The target was dephospho-CoA kinase from Dysgonomonas, the enzyme that completes the synthesis of coenzyme A.

Its sequence: MIRLGITGGIGSGKSTVTNIIKLLDIPVYIADIESKKLTESSPVVREKLMQAFGDNLYEGHALNKQLLASYIFNDKHKLAIANSIIHPVVDQHYCEWVKSHQHHHIVALEAAILYESGMQRLTDKVMMVYTPLEERIERTMLRDNTTREKVLERINSQLSDDEKLKLADYIVYNDERKSLIQQCIEIIENIK

The starting design, a helical minibinder of 63 residues: MSIEEKEKEIRARLEEIKRKAKNPEELRRELKKVLLEENKKAVEEGNYQLSNIALRIALEFMQ

Backbone model:
Amino acid sequence: MIRLGITGGIGSGKSTVTNIIKLLDIPVYIADIESKKLTESSPVVREKLMQAFGDNLYEGHALNKQLLASYIFNDKHKLAIANSIIHPVVDQHYCEWVKSHQHHHIVALEAAILYESGMQRLTDKVMMVYTPLEERIERTMLRDNTTREKVLERINSQLSDDEKLKLADYIVYNDERKSLIQQCIEIIENIK
Amino acid sequence: MSIEEKEKEIRARLEEIKRKAKNPEELRRELKKVLLEENKKAVEEGNYQLSNIALRIALEFMQ
Repeated sequence: MIRLGITGGIGSGKSTVTNIIKLLDIPVYIADIESKKLTESSPVVREKLMQAFGDNLYEGHALNKQLLASYIFNDKHKLAIANSIIHPVVDQHYCEWVKSHQHHHIVALEAAILYESGMQRLTDKVMMVYTPLEERIERTMLRDNTTREKVLERINSQLSDDEKLKLADYIVYNDERKSLIQQCIEIIENIK
Repeated sequence: MSIEEKEKEIRARLEEIKRKAKNPEELRRELKKVLLEENKKAVEEGNYQLSNIALRIALEFMQ
């Protein structure tokens, strides 16, 4: 079994590529989605986040997302504490998910912060979805209904595209010049 | 046939597939068949635009 990482910068169209991979009968663990679910379903995450940030962070099992965001906004120390609680639970949950899919030749992990979180260590090959910077900015502004300046802050908080291009095993170009499906097919054939 | 006419044809075909699909797995399998067929034609003709249009339409049906 090969564990394929799928990553890409904000606004790269990573989710479109993920949907192609799913259509090719490859199971995908979407880290951002599962992380959000775990903050409400995991007693370990809930208990530790309340210990770190206060009991009012949750109403029952429901996370006050705005309150958490207010604590970690522009506070790298508090962000690091939150991540140190959440990431190990996500990592373990992903590893258990992989074990339950061992009959598949390829499984995929999709994560926007694959390299930044260190989750690439849990993959065998990495595929990066690349989109030119200005298009990434436009897509993100429209998707999130936000300003160019705020999008640039998020982009600059992550590893650059140049750094990711050096680290990835495969590149999917989402630049309106190539078939996305064909690129994915060729990469999957190369892995097998 | 124009790109607009091909788009309408693909939409009609996928709409029928969605209506006839018995479960989500059958829908995904049939969407995959259509996408692979359209991509093969597009690659043979050097027309990546049609491949990406077919993809966009198919993803609408997955939502």

The site joined two stretches of the target: a helix and adjoining loop from Thr16 to Asp25, and a loop running into a helix from Glu176 to Ile185. Every structure here was computed, and each edit's effect was inferred from predictions, not measured. Each variant was built on, and compared with, the best design so far, the current lead.

## Isoleucine at 52

The first variant put isoleucine in place of Asn52, on the binder's third helix. The asparagine had hydrogen-bonded to the target backbone at Lys178 and Leu180. The edit was computed to be unfavorable. Isoleucine rested against target Glu176, but its hydrocarbon side chain could not replace those bonds, which probably explained the loss.

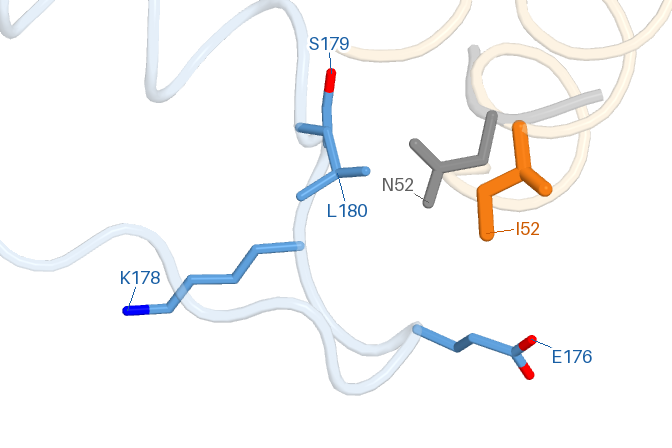
Isoleucine (orange) in place of Asn52 (gray), with target Glu176, Lys178, Ser179 and Leu180 in blue. Each close-up shows one of several predicted models, with close polar atoms joined by dashes; some don't hold up in repeat predictions, and the text doesn't count them.

## Leucine at 39

On the second helix came leucine in place of Asn39, which had hydrogen-bonded to target Ser179 and Gln182 and touched Ile181. This variant was predicted to bind far worse, and it could not be placed reliably on the target. Leucine is close to asparagine in size, so the missing amide was the likely cause.

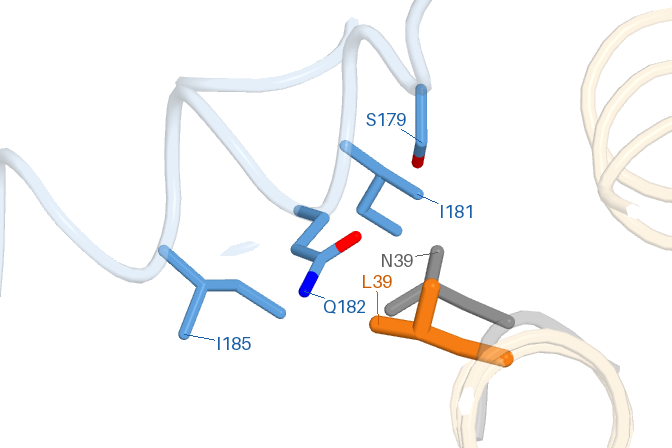
Leucine in place of Asn39, with target Ser179, Ile181 and Gln182.

## Phenylalanine at 59

Next was phenylalanine in place of Leu59, a third-helix residue lying against target Thr16 and Asn19. Predicted binding was about the same. The ring met target Asn19, Ile20 and Leu23, apparently trading one patch of contact for another, and the current lead kept its leucine.

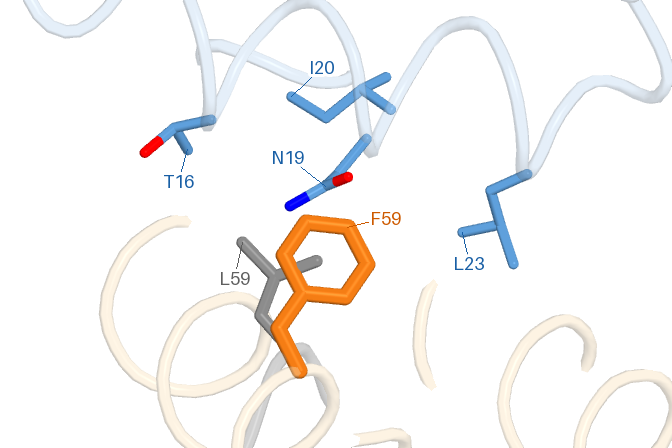
Phenylalanine in place of Leu59, with target Thr16, Asn19, Ile20 and Leu23.

## Asparagine at 51

Asparagine in place of Ser51 altered a third-helix residue that hydrogen-bonded to target Ser179. The result was a poorer predicted binder. That bond survived, but binder Tyr48 and Asn52 lost their bonds to the target backbone at Glu176 and Lys178, respectively. The larger side chain may have crowded its neighbors.

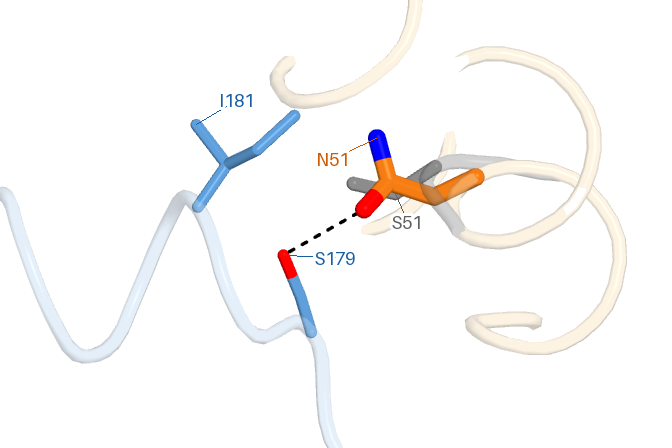
Asparagine in place of Ser51, with target Ser179 and Ile181.

## Tryptophan at 52

With tryptophan in place of Asn52, the partner of the target backbone at Lys178 and Leu180, the design was predicted to bind worse. Tryptophan kept the bond to target Lys178 and lay against Asn174, Glu176 and Leu180. The added surface seemingly did not repay the lost bond to Leu180.

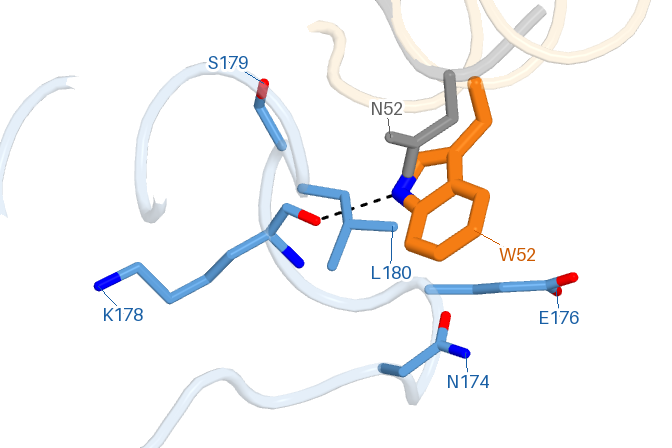
Tryptophan in place of Asn52, with target Asn174, Glu176, Lys178 and Leu180.

## Leucine at 43

Leucine in place of Val43 lengthened a second-helix side chain that touched target Gln182. This was computed to be favorable, and the variant became the current lead. Leucine touched the same glutamine, perhaps more snugly, though the contacts offered no clear explanation.

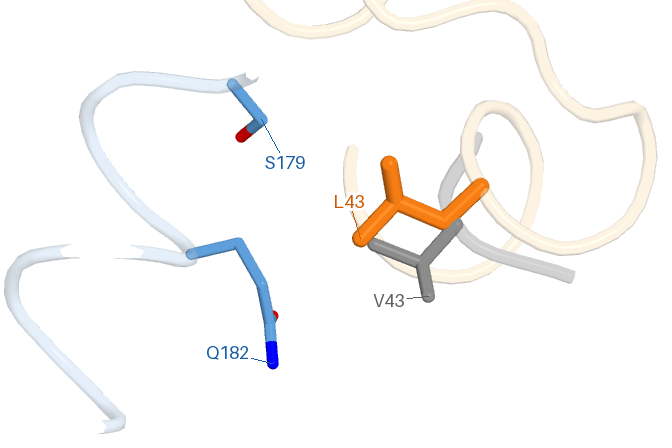
Leucine in place of Val43, with target Ser179 and Gln182.

## Phenylalanine at 52

Phenylalanine in place of Asn52 changed the residue bonded to the target backbone at Lys178 and Leu180. It gave a poorer predicted binder. The ring leaned on target Glu176 and Leu180 without either hydrogen bond, and binder Ser51 lost its bond to target Ser179. The exposed backbone probably suited an amide, which can both donate and accept hydrogen bonds.

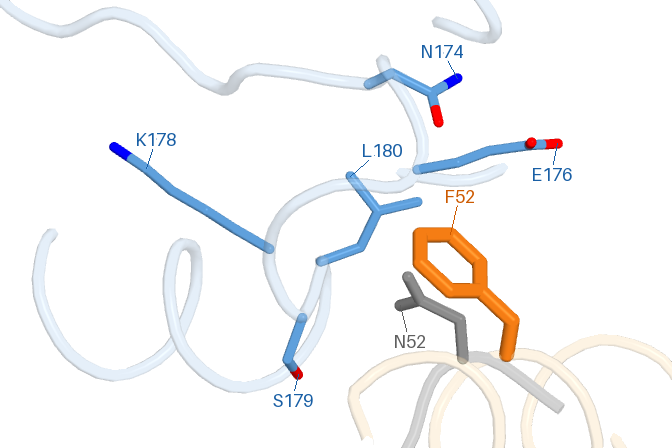
Phenylalanine in place of Asn52, with target Glu176, Lys178, Ser179 and Leu180.

## Arginine at 48

This variant carried arginine in place of Tyr48, on the third helix. Tyrosine had stretched along the target loop from Glu176 to Ser179, hydrogen-bonding to the backbone of Glu176. The edit was computed to be strongly unfavorable. Arginine touched only target Lys178, and its positive charge may have been unwelcome beside that lysine and Arg177.

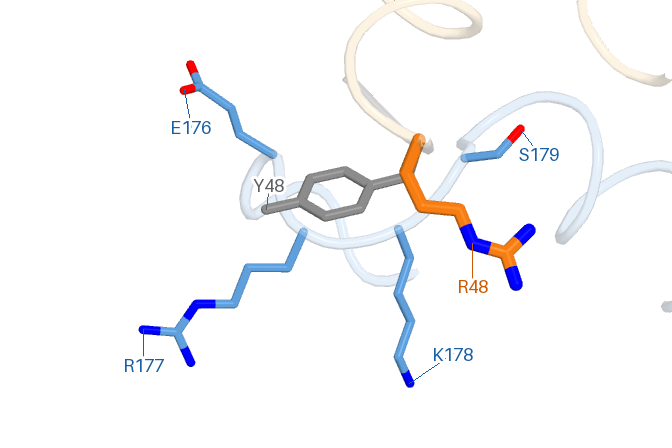
Arginine in place of Tyr48, with target Glu176, Arg177, Lys178 and Ser179.

## Histidine at 32, tyrosine at 39

Two second-helix edits came together: histidine in place of Lys32 and tyrosine in place of Asn39. Lysine had touched target Leu23 and formed a salt bridge with Asp25, while asparagine had bonded to target Ser179 and Gln182. The variant was predicted to bind far worse, and no dependable arrangement of the complex emerged. Losing either set of polar contacts could have been responsible.

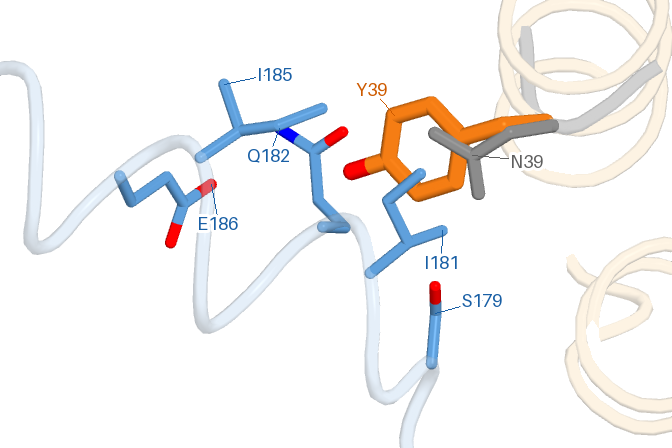
Tyrosine in place of Asn39, overlaid on the earlier design's pose, with target Ser179, Ile181 and Gln182.

## Glutamate at 62

Near the end of the third helix came glutamate in place of Met62, which had rested on target Leu23. This was a much poorer predicted binder. Glutamate only grazed the leucine, and a charged group was presumably a bad match for that nonpolar surface.

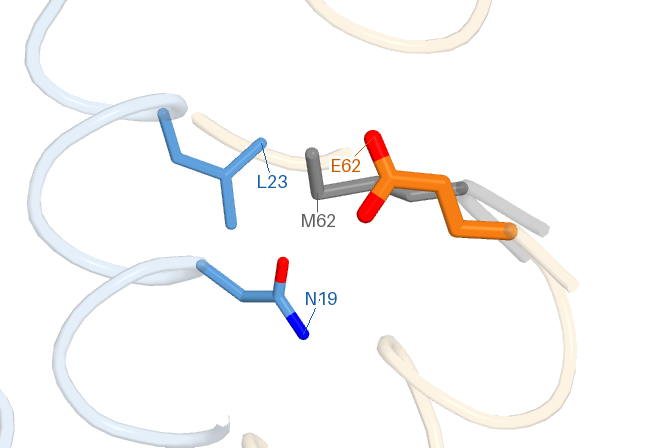
Glutamate in place of Met62, with target Asn19 and Leu23.

## Isoleucine at 39, lysine at 56

Isoleucine in place of Asn39 was paired with lysine in place of Arg56. The asparagine had bonded to target Ser179 and Gln182, whereas the arginine, on the third helix, had no lasting target contact. Together the edits were computed to be highly unfavorable. Isoleucine touched target Ile181 but made neither bond, lysine found no partner, and the binder shifted. The lost amide was the likelier cause, although this variant did not isolate it.

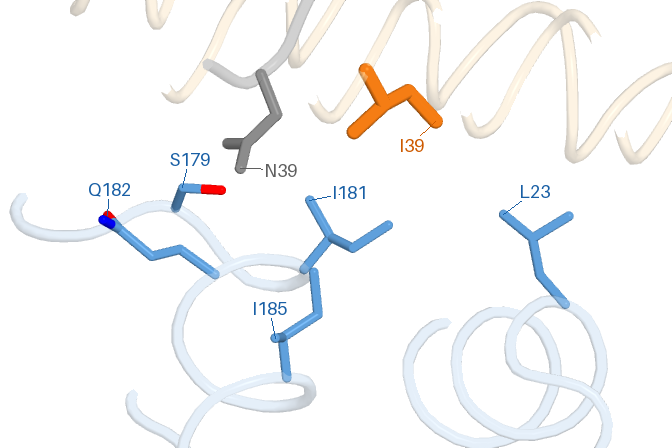
Isoleucine in place of Asn39, with target Ser179, Ile181 and Gln182.

## Leucine at 62

Leucine in place of Met62 changed the side chain resting on target Leu23. Predicted binding hardly moved, and methionine stayed. Leucine preserved the contact that glutamate had nearly lost, suggesting that nonpolar character mattered more here than exact shape.

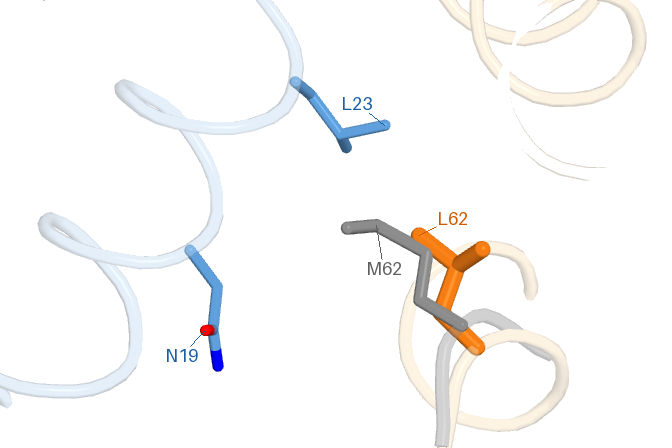
Leucine in place of Met62, with target Asn19 and Leu23.

## Glutamate at 48

Then came glutamate in place of Tyr48, the ring lying along target Glu176 to Ser179. The variant was predicted to bind better and became the current lead, with Leu43 retained. Glutamate touched target Lys178 and Ser179 and hydrogen-bonded to the backbone of Ser179. Given the result with arginine, negative charge plausibly suited this loop, although no salt bridge appeared.

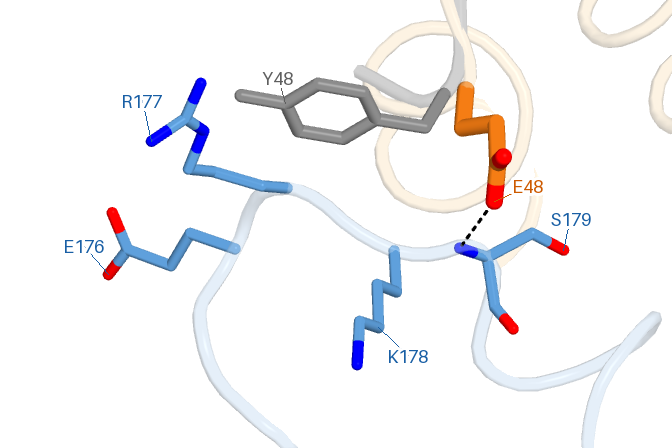
Glutamate in place of Tyr48, with target Glu176, Arg177, Lys178 and Ser179.

## Phenylalanine at 14

Phenylalanine in place of Leu14 altered a first-helix position with no consistent target contact. The edit was computed to be about neutral and was not kept. The ring also stayed clear of the target, which likely explained why.

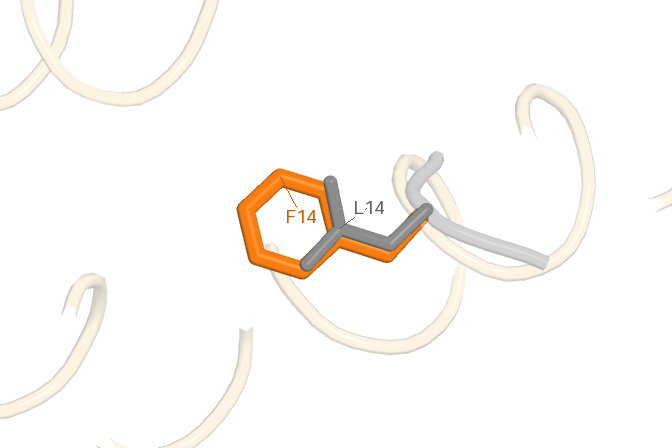
Phenylalanine in place of Leu14, with no target residue near enough to show.

## Methionine at 28

On the second helix, methionine went in place of Arg28. In the current lead, arginine bonded to the backbone of target Leu23 and formed a salt bridge with Asp25. Predicted binding was essentially unchanged, so arginine remained. Methionine settled against target Leu23, and that nonpolar contact may have offset the lost polar ones.

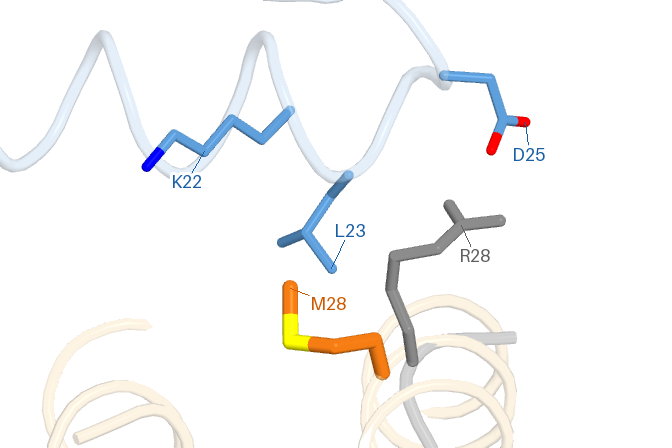
Methionine in place of Arg28, with target Lys22, Leu23 and Asp25.

## Valine at 38, glutamate at 47

Valine in place of Glu38, on the second helix, came with glutamate in place of Asn47, in the following loop. Neither original residue had steadily touched the target. The result was a better predicted binder, and both edits joined the current lead. Neither new residue engaged the target either, though binder Arg28 moved its backbone bond to target Lys22 and binder Lys32 gained one to target Leu23. The effect was presumably indirect and could not be assigned to either edit alone.

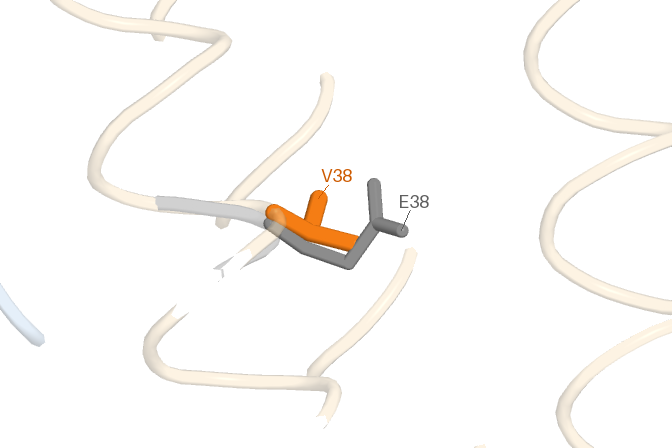
Valine in place of Glu38, with no target residue near enough to show.

## Lysine at 28

Lysine in place of Arg28 kept the charge of a residue that now bonded to the backbone of target Lys22, touched Leu23 and paired with Asp25. The variant was predicted to bind about as well and was not adopted. Lysine retained only the contact with target Leu23, suggesting that arginine's polar contacts added little.

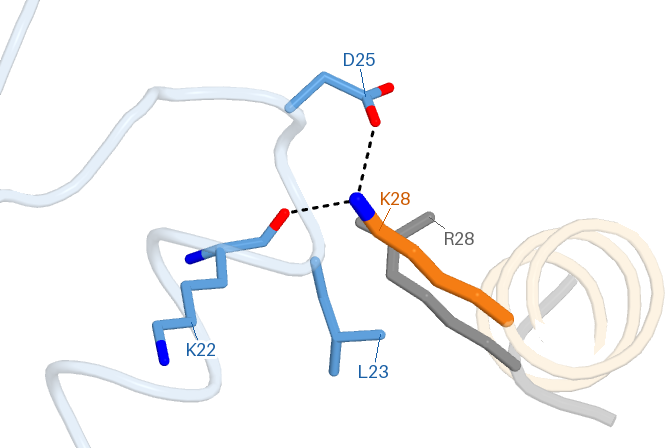
Lysine in place of Arg28, with target Lys22, Leu23 and Asp25.

## Valine at 43

Valine in place of Leu43, which touched target Gln182, restored the starting residue. The edit was computed to be roughly neutral, and leucine stayed. Valine touched the same glutamine. Leucine's earlier advantage may have depended on the surrounding sequence, but the contacts did not show how.

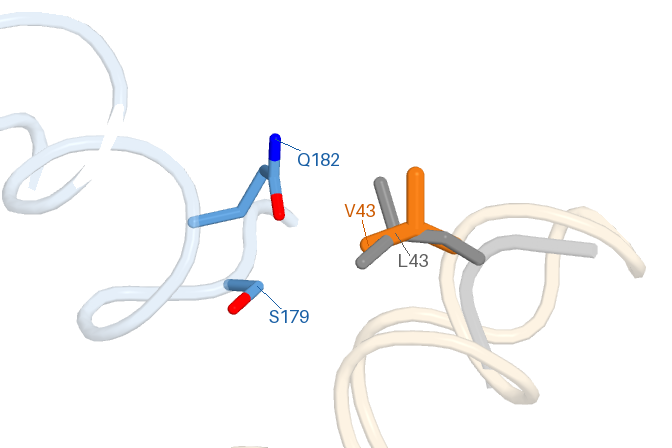
Valine in place of Leu43, with target Ser179 and Gln182.

## The resulting design

The best design overall carried valine in place of Glu38, leucine in place of Val43, and glutamate in place of both Asn47 and Tyr48. It was predicted to bind far better than the start, with a confidently modelled interface.

Its sequence: MSIEEKEKEIRARLEEIKRKAKNPEELRRELKKVLLEVNKKALEEGEEQLSNIALRIALEFMQ

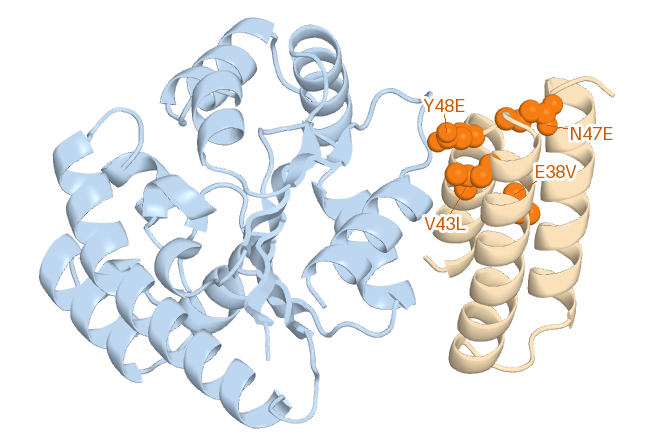
The whole complex, with the target in pale blue, the binder in pale orange and side chains that differ from the start as orange spheres.

So what did this target want? The predictions favored a compact polar group of binder residues: Asn39 bonding to target Ser179 and Gln182, Ser51 to target Ser179, and Asn52 to the target backbone at Lys178 and Leu180. Beside them, binder position 48 did best with glutamate, and position 43 accepted leucine or valine in the final sequence.

They also favored nonpolar side chains along the third helix. Binder Leu55, never varied, covered target Ile20, Leu180 and Ile181, while position 59 took leucine or phenylalanine and position 62 methionine or leucine. Binder Arg28 and Lys32 paired with target Asp25, though the arginine was replaceable and the lysine was never edited alone.

The choices to avoid, according to the predictions, were hydrophobic or aromatic replacements for the binder's asparagines at 39 and 52, the bulkier asparagine at 51, arginine at 48 and glutamate at 62.